# Mutations in an antibody Fv directed at a DUF1272 protein

The target is a bacterial DUF1272 domain-containing protein.

Target sequence: MTELKSTLTCPKCREASTETMPTNACRFFYDCPHCSEKLRPLAGDCCVFCSYGDVPCPPIQEARANGTPAKCC

Starting Fv, with each chain numbered sequentially: VH: QVQLVQSGAEVKKPGASVKVSCKASGYTSTFDVMHWVRQAPGQGLEWMGRIIVDVGVTKYAPRLQDRVTMTRDTSTSTVYMELSSLRSEDTAVYYCARILVDEDTYDYGEEYWGQGTTVTVSS VL: DVVMTQSPLSLPVTLGQPASISCKSSQSLLLSNGNTGLNWFQQRPGQSPRRLIYKVSDRDSGVPDRFSGSGSGTDFTLKISRVEAEDVGVYYCMQYLQTRWTFGQGTRLEIK

Predicted structure:
């Protein structure tokens, strides 16, 4: 099933934050609540959760579950 | 100046596990990513996964995600790749590749490769 | 997955002559940051892969200027202006449009 929570670890300050992800969109920009760094995905990832989270964003999860091509939002 | 030195060759039986190390020396950045790529005999290159070194966040190839684990020990500047439930088709040379991330663009910058570790899976 | 297709797969070349390797991707490799996520690698016999070209056309440190890359979108080319004996090996294109990297099949360059 599609998970809506992801724990994102900031690459700058190493602090973790558990976030509820949008169900039909990808978050490209993310302001770290601990150090205020404006994060963006690593090249090749659709969203910050795909780069720094323990669970990828819902559109990617659903594409993998359905066996359809993964597409960035 | 940056060097990646991998652990030595391994011979394993089917069903076993292997843990390959990749130690960095020389200049390093605080935002780098270690990728693992393998090459079966006479074949091309296959991406296995990557770890964001400083924080330990991983992403694995879906085909391998049930069997691969990547970890790091920041005190020794070493990243580990462990592959479990080995099969004969896992026979390959395993490479680590460390890439420094540009903090402005979050794109990949300088790239360094280890020497490779031969893993042979046979009875 | 993004499929990377190289041609030719075998490339015998006379010393001092030019060589050209084509790489085609199943989709555009243009990243959201404006860069194009296409790299070229050389693997000499018995050695690790070495990145030659990154972001289509930028030569990596220590790479001779006889190596050049070009292309855009889905069509890319690696050229060697004058092949030398040390250029023997297998050349791979690689995409990082997606974090799950994929490589071309490889082009084996040999001196004939």

All structures and binding effects described here are computed, and none has been tested by experiment.

Trial 1. The starting Fv, the first reference, receives VH R50N and V57I. VH Arg50 forms a salt bridge with target Asp45 and a hydrogen bond to the Ser51 backbone, while VH Val57 rests on target Tyr52. The pair is predicted to improve binding and becomes the reference. VH Asn50 has no lasting contact and VH Ile57 stays on Tyr52, while VH Tyr108, VL Leu31 and VL Ser32 now reach the target's Ala43–Asp45 loop. Removing the long arginine may let this loop settle differently.

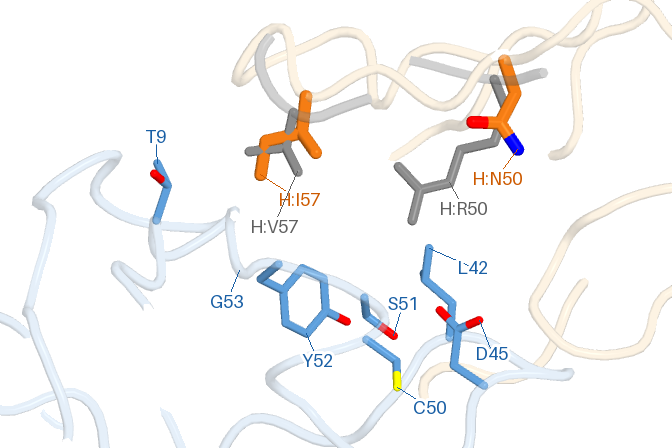
VH R50N and V57I near target Asp45, Ser51 and Tyr52, with old side chains gray, new ones orange and target residues blue. In every panel, a dashed line is a polar contact in that particular model; the description keeps to bonds found in a majority of the models.

Trial 2. VH F31H changes a ring touching target Pro11, Leu42 and Tyr52, and VL R100K changes a positive side chain near target Arg64. Binding is predicted to be greatly impaired. VH His31 retains only Pro11, and the lysine leaves the like charges close together. Histidine is probably too polar for this hydrophobic patch.

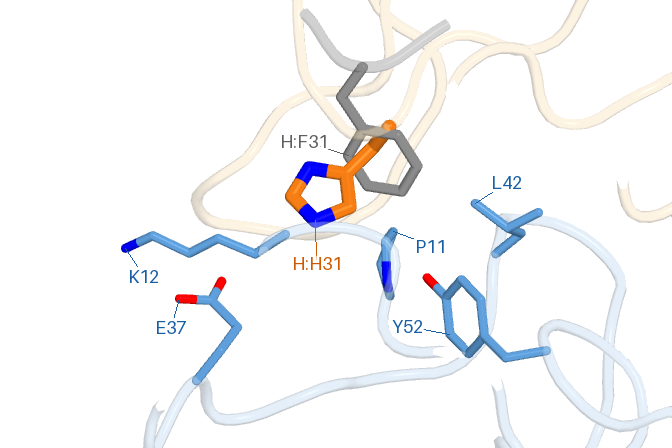
VH F31H beside target Pro11, Leu42 and Tyr52.

Trial 3. The mutations are VH I52Y and Y106Q. VH Ile52 lies against target Leu42 and Tyr52; VH Tyr106 covers target Leu39, Arg40 and Tyr52 and hydrogen-bonds to Glu37. Together they are predicted to impair binding severely. No reliable bound arrangement emerges, so crowding at VH 52 and loss of the ring at VH 106 are only possible causes.

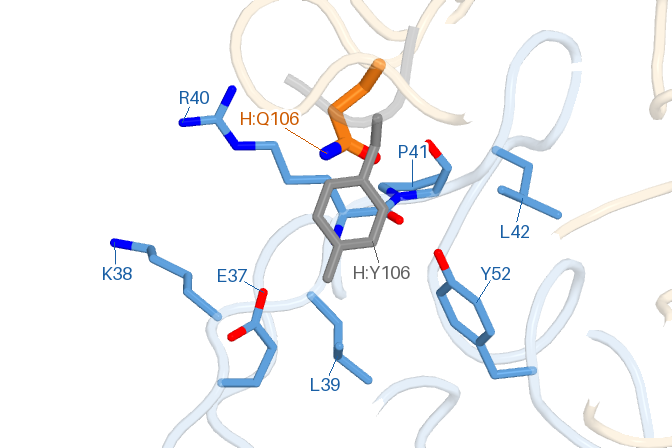
VH Y106Q with target Glu37, Leu39, Arg40 and Tyr52.

Trial 4. VH V55I enlarges a residue touching target Thr9, Pro11 and Arg14. VL S32P replaces a serine that meets target Cys72 and hydrogen-bonds to the Asp45 backbone. The prediction is improved binding, and both mutations are kept. The isoleucine has the same partners as before, while the proline lies against target Cys46 and Cys72. Added nonpolar surface may give a closer fit at either site.

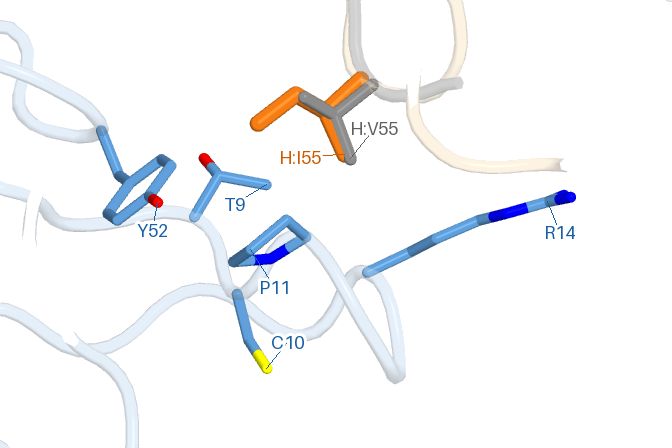
VH V55I beside target Thr9, Pro11 and Arg14.

Trial 5. VH F31M, D54N and D104E come together. VH Phe31 touches target Pro11, Leu42 and Tyr52, VH Asp54 forms a salt bridge with target Arg14, and VH Asp104 has no stable partner. This set is predicted to improve binding and is carried forward. The methionine contacts target Pro11, Lys12 and Tyr52, the asparagine hydrogen-bonds to Arg14 and the Pro11 backbone, and the glutamate only grazes Arg40. The new hydrogen bonds may outweigh the salt bridge, although no mutation's share is isolated.

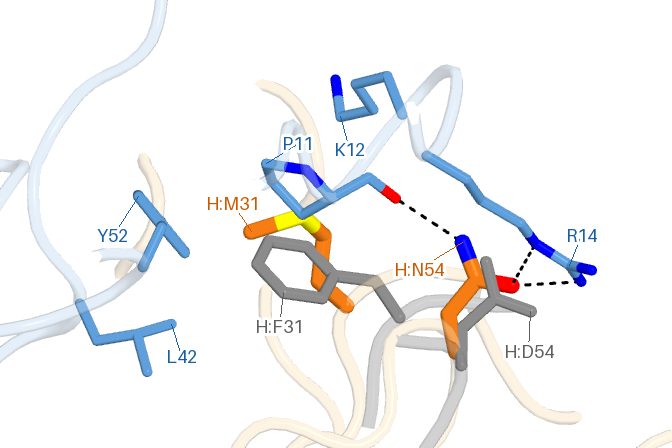
VH F31M and D54N with target Pro11, Lys12, Arg14 and Tyr52.

Trial 6. VH I52L alters the contact with target Leu42 and Tyr52. VH Y106F takes the hydroxyl from a residue that covers target Leu39, Arg40 and Tyr52 and shares a backbone hydrogen bond with Ala43. Predicted binding is essentially unchanged, and the reference stands. All these contacts persist, suggesting that the ring matters more than its hydroxyl and that either aliphatic isomer fits VH 52.

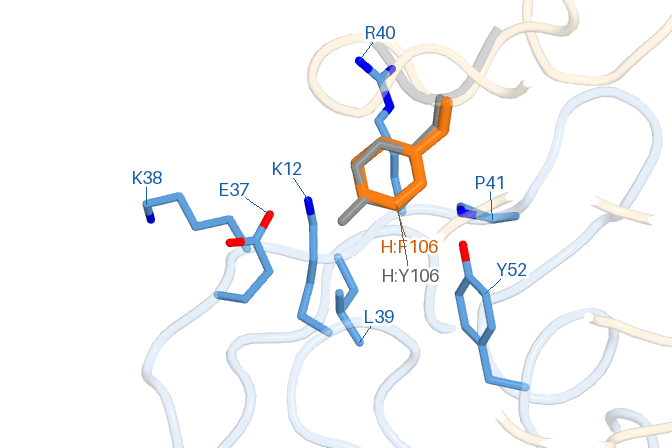
VH Y106F near target Leu39, Arg40 and Tyr52.

Trial 7. VH K59Y is paired with VL Q98K. VH Lys59 forms a salt bridge with target Asp45 and hydrogen-bonds to the Cys50 backbone; VL Gln98 bonds to the backbones of target Gly44 and Cys46 and touches Ile60. A large impairment of binding is predicted. The complex is too uncertain to interpret, though losing the salt bridge and adding positive charge near target Arg64 could both hurt.

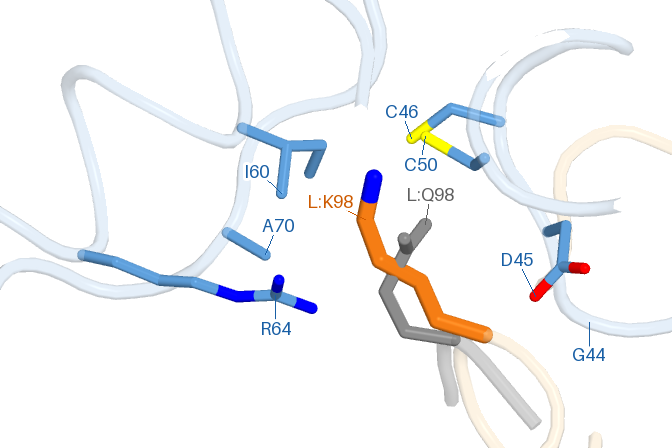
VL Q98K, overlaid on the reference pose, with target Gly44, Cys46, Ile60 and Arg64.

Trial 8. VH N54D returns aspartate to a position that hydrogen-bonds to target Pro11 and Arg14, while VH I55T changes the residue lying on Thr9, Pro11 and Arg14. The combination is predicted to impair binding strongly. The salt bridge reappears, but the bond to the Pro11 backbone is gone and the threonine misses Arg14. A likely factor is that aspartate, unlike asparagine, cannot donate a side-chain hydrogen bond to a backbone carbonyl.

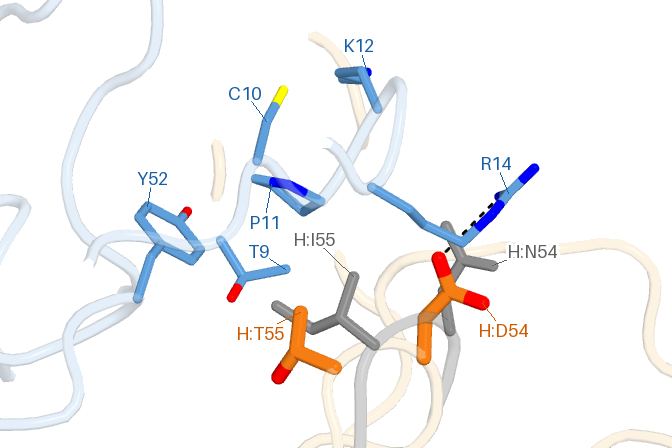
VH N54D and I55T beside target Thr9, Pro11 and Arg14.

Trial 9. This variant carries VH Y108R with VL L31I and Q98Y. VH Tyr108 rests on target Ala43 and bonds to its backbone, VL Leu31 touches target Gly44, and VL Gln98 engages target Gly44, Cys46 and Ile60. Predicted binding is much impaired. The new tyrosine spreads over Cys46, Ile60 and Ala70, but the hydrogen bonds from these positions to Ala43 and Cys46 disappear, as does the VH Lys59 salt bridge. Extra bulk may displace the loop from its polar partners.

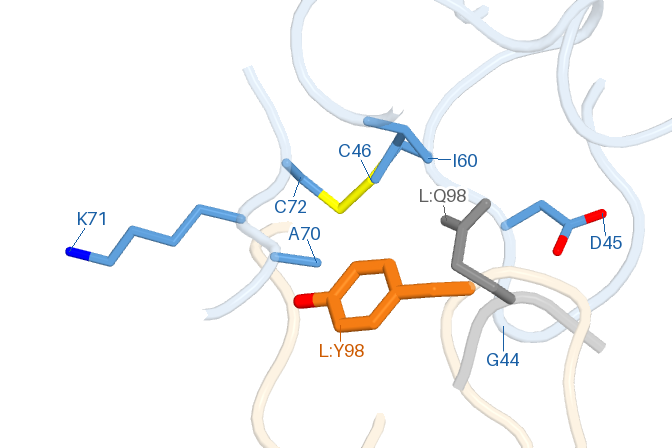
VL Q98Y among target Gly44, Cys46, Ile60 and Ala70.

Trial 10. VH M31F restores phenylalanine where methionine touches target Pro11, Lys12 and Tyr52, and VL R100P removes the charge near target Arg64. The two are predicted to impair binding sharply, and the Fv cannot be placed with confidence. Since phenylalanine is accommodated in earlier references, distortion of the VL loop by proline is a plausible contributor.

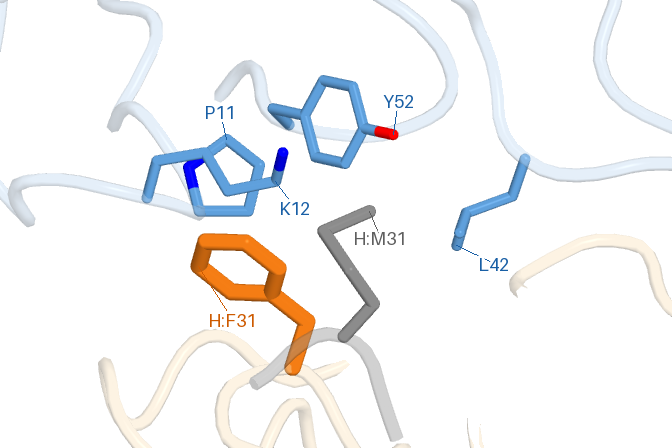
VH M31F, overlaid on the reference pose, with target Pro11, Lys12, Leu42 and Tyr52.

Trial 11. VH I55F puts a ring at the contact with target Thr9, Pro11 and Arg14, while VH Y108A removes the ring on target Ala43. Modeling predicts heavily impaired binding. It yields no dependable complex, leaving open whether excess bulk at one site or lost contact at the other is responsible.

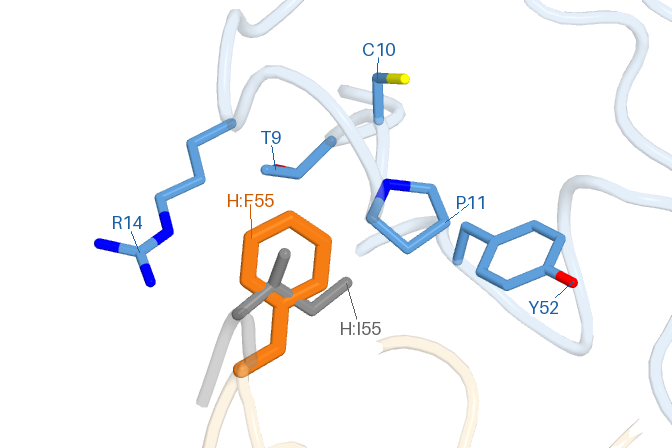
VH I55F near target Thr9, Pro11 and Arg14.

Trial 12. VH N54L, E104K and Y106H replace, respectively, the hydrogen-bond partner of target Pro11 and Arg14, a glutamate grazing Arg40, and the ring across Leu39, Arg40 and Tyr52. They are predicted to impair binding greatly. The leucine touches Arg14 without hydrogen bonds, the lysine finds no regular partner, and the histidine keeps only Arg40. Polar and hydrophobic losses probably add up.

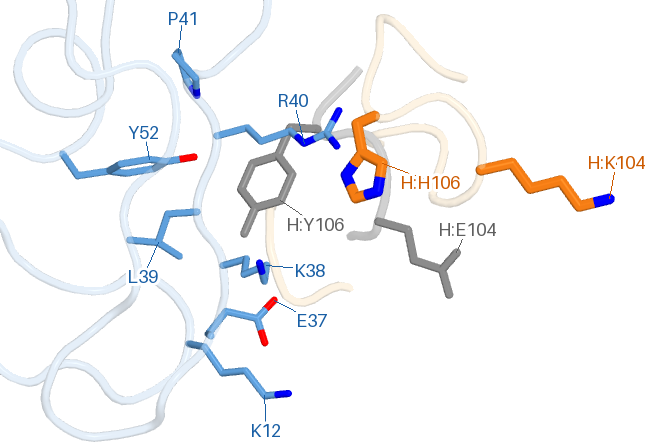
VH Y106H and E104K with target Leu39, Arg40 and Tyr52.

Trial 13. VH E103Y accompanies VL L31H. The VH Glu103 backbone hydrogen-bonds to target Lys12, and VL Leu31 sits against target Gly44. Binding is predicted to be impaired. The tyrosine reaches target Pro11 and Lys12, and the histidine meets Phe28, Gly44 and Asp45, yet VH Asn54 lets go of target Arg14. The added contacts may come at the cost of a more useful one.

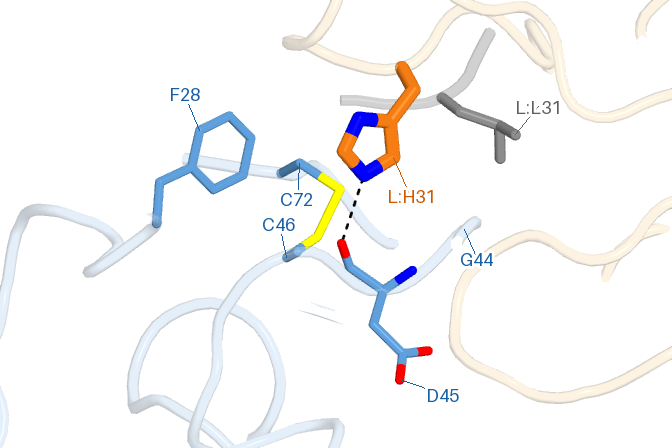
VL L31H beside target Phe28, Gly44 and Asp45.

Trial 14. VH I55Y and T105Y introduce tyrosines where isoleucine contacts target Thr9, Pro11 and Arg14 and threonine just brushes Arg40. The predicted effect is a severe impairment of binding. No trustworthy structure is available to explain it, but as in trial 11, an aromatic ring may be too large for VH 55.

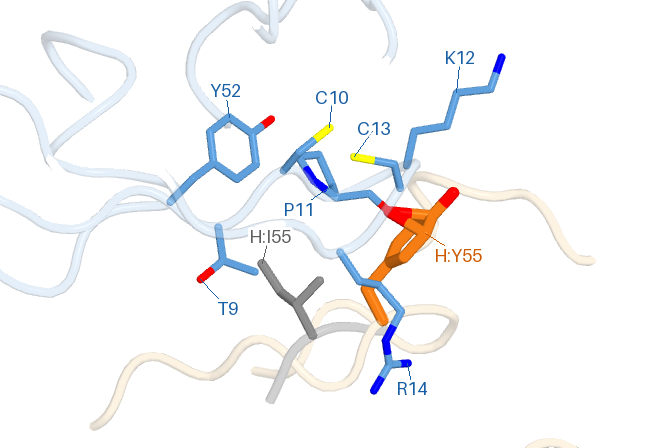
VH I55Y with target Thr9, Pro11 and Arg14.

Trial 15. VH Y108W enlarges the ring on target Ala43, and VL Y96L replaces the ring on target Gly44. This pair is predicted to impair binding. The tryptophan keeps the Ala43 hydrogen bond and adds Leu42, but the leucine hardly reaches the target. Farther away, VH Met31 loses target Tyr52 and VH Asn54 loses target Arg14, suggesting a shift across the interface.

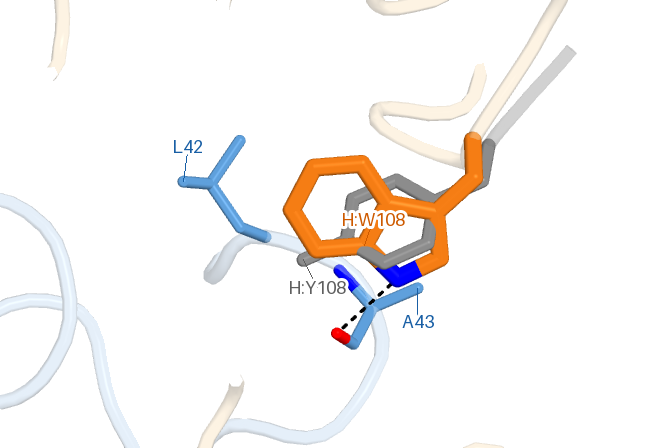
VH Y108W beside target Leu42 and Ala43.

Trial 16. VH M31V shortens the side chain spanning target Pro11, Lys12 and Tyr52, and VL Y96H alters the contact with target Gly44. Predicted binding is strongly impaired. The valine touches only Pro11, the histidine moves to Ala43, and VH Asn54 parts from target Arg14. Valine probably lacks the reach to bridge Pro11 and Tyr52.

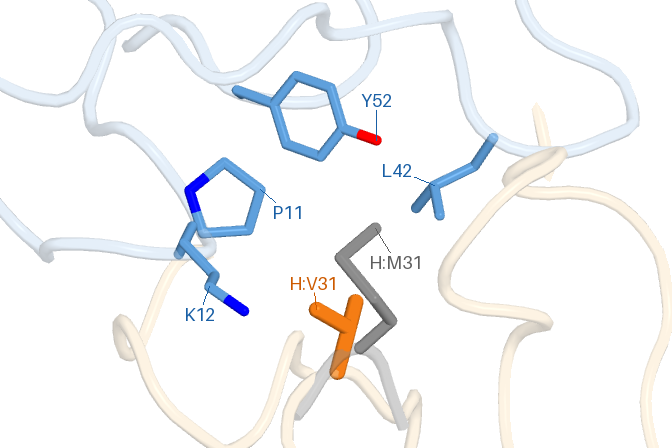
VH M31V near target Pro11, Lys12 and Tyr52.

Trial 17. VH N54D joins VL P32S and R100Q. The asparagine bonds to target Pro11 and Arg14, the proline touches Cys72, and the arginine lies near Arg64. The set is predicted to impair binding by a wide margin. The serine keeps Cys72 and the like-charge pairing ends, but the aspartate again trades hydrogen bonds for a salt bridge. The parallel with trial 8 points to VH 54 without isolating it.

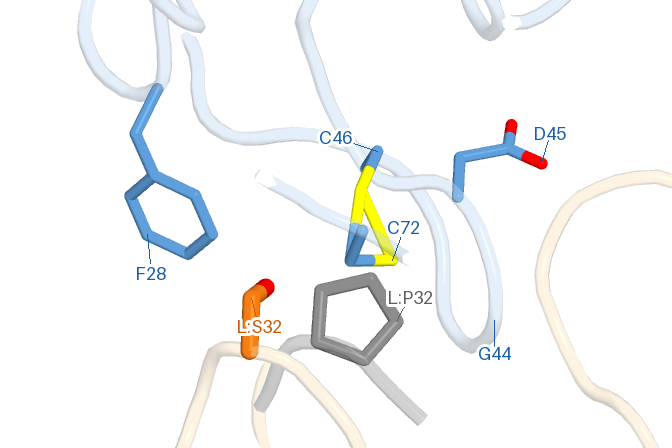
VL P32S with target Asp45, Cys46 and Cys72.

Trial 18. VH I52V, Y106E and Y108N change the residues lying on target Leu42 and Tyr52, on Leu39, Arg40 and Tyr52, and on Ala43, respectively. A major impairment of binding is predicted. The valine keeps only Tyr52, and neither polar replacement holds a contact. The likely cause is the loss of nonpolar cover along target Leu39–Ala43.

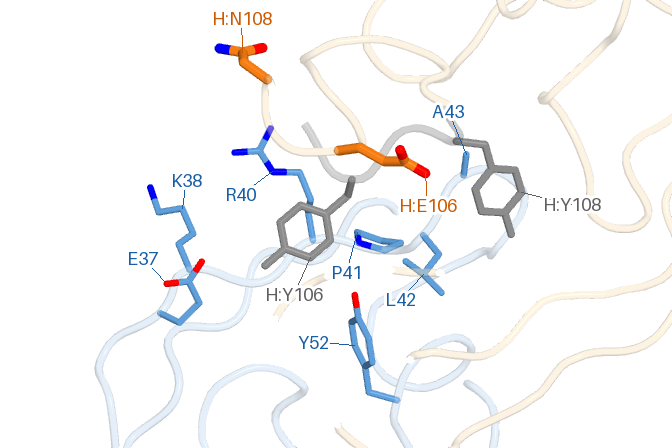
VH Y106E and Y108N near target Arg40, Leu42, Ala43 and Tyr52.

The best design is the reference established in trial 5, carrying VH F31M, R50N, D54N, V55I, V57I and D104E with VL S32P. Its interface is modeled with confidence, and its predicted binding is greatly improved over the start.

Final Fv: VH: QVQLVQSGAEVKKPGASVKVSCKASGYTSTMDVMHWVRQAPGQGLEWMGNIIVNIGITKYAPRLQDRVTMTRDTSTSTVYMELSSLRSEDTAVYYCARILVDEETYDYGEEYWGQGTTVTVSS VL: DVVMTQSPLSLPVTLGQPASISCKSSQSLLLPNGNTGLNWFQQRPGQSPRRLIYKVSDRDSGVPDRFSGSGSGTDFTLKISRVEAEDVGVYYCMQYLQTRWTFGQGTRLEIK

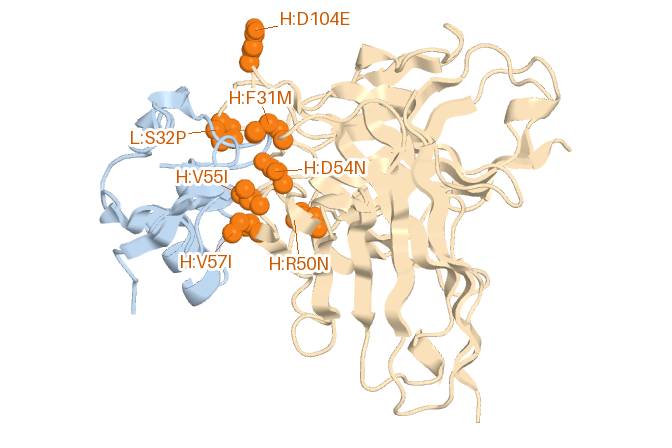
The final complex, with the target pale blue, the Fv pale orange and side chains that differ from the start as orange spheres.

Because every trial combines mutations, the preferences of single positions are inferences. Around target Pro11, Leu42 and Tyr52, the predictions favor nonpolar side chains of suitable size: methionine at VH 31, isoleucine or leucine at VH 52, and isoleucine at VH 55. Beside them, asparagine at VH 54 serves both target Arg14 and the Pro11 backbone. Along target Leu39–Cys46, they favor tyrosine or phenylalanine at VH 106, tyrosines at VH 108 and VL 96, lysine at VH 59 opposite Asp45, and glutamine at VL 98 for hydrogen bonds to the target backbone. Proline at VL 32 suits the contact with target Cys72.

The predictions disfavor designs with aromatic rings at VH 52 or 55, short or polar side chains at VH 31, aspartate or leucine at VH 54, or smaller polar replacements for the ring at VH 106. They also disfavor gaining new contacts at the expense of the existing bonds to target Arg14 and the Ala43–Cys46 loop.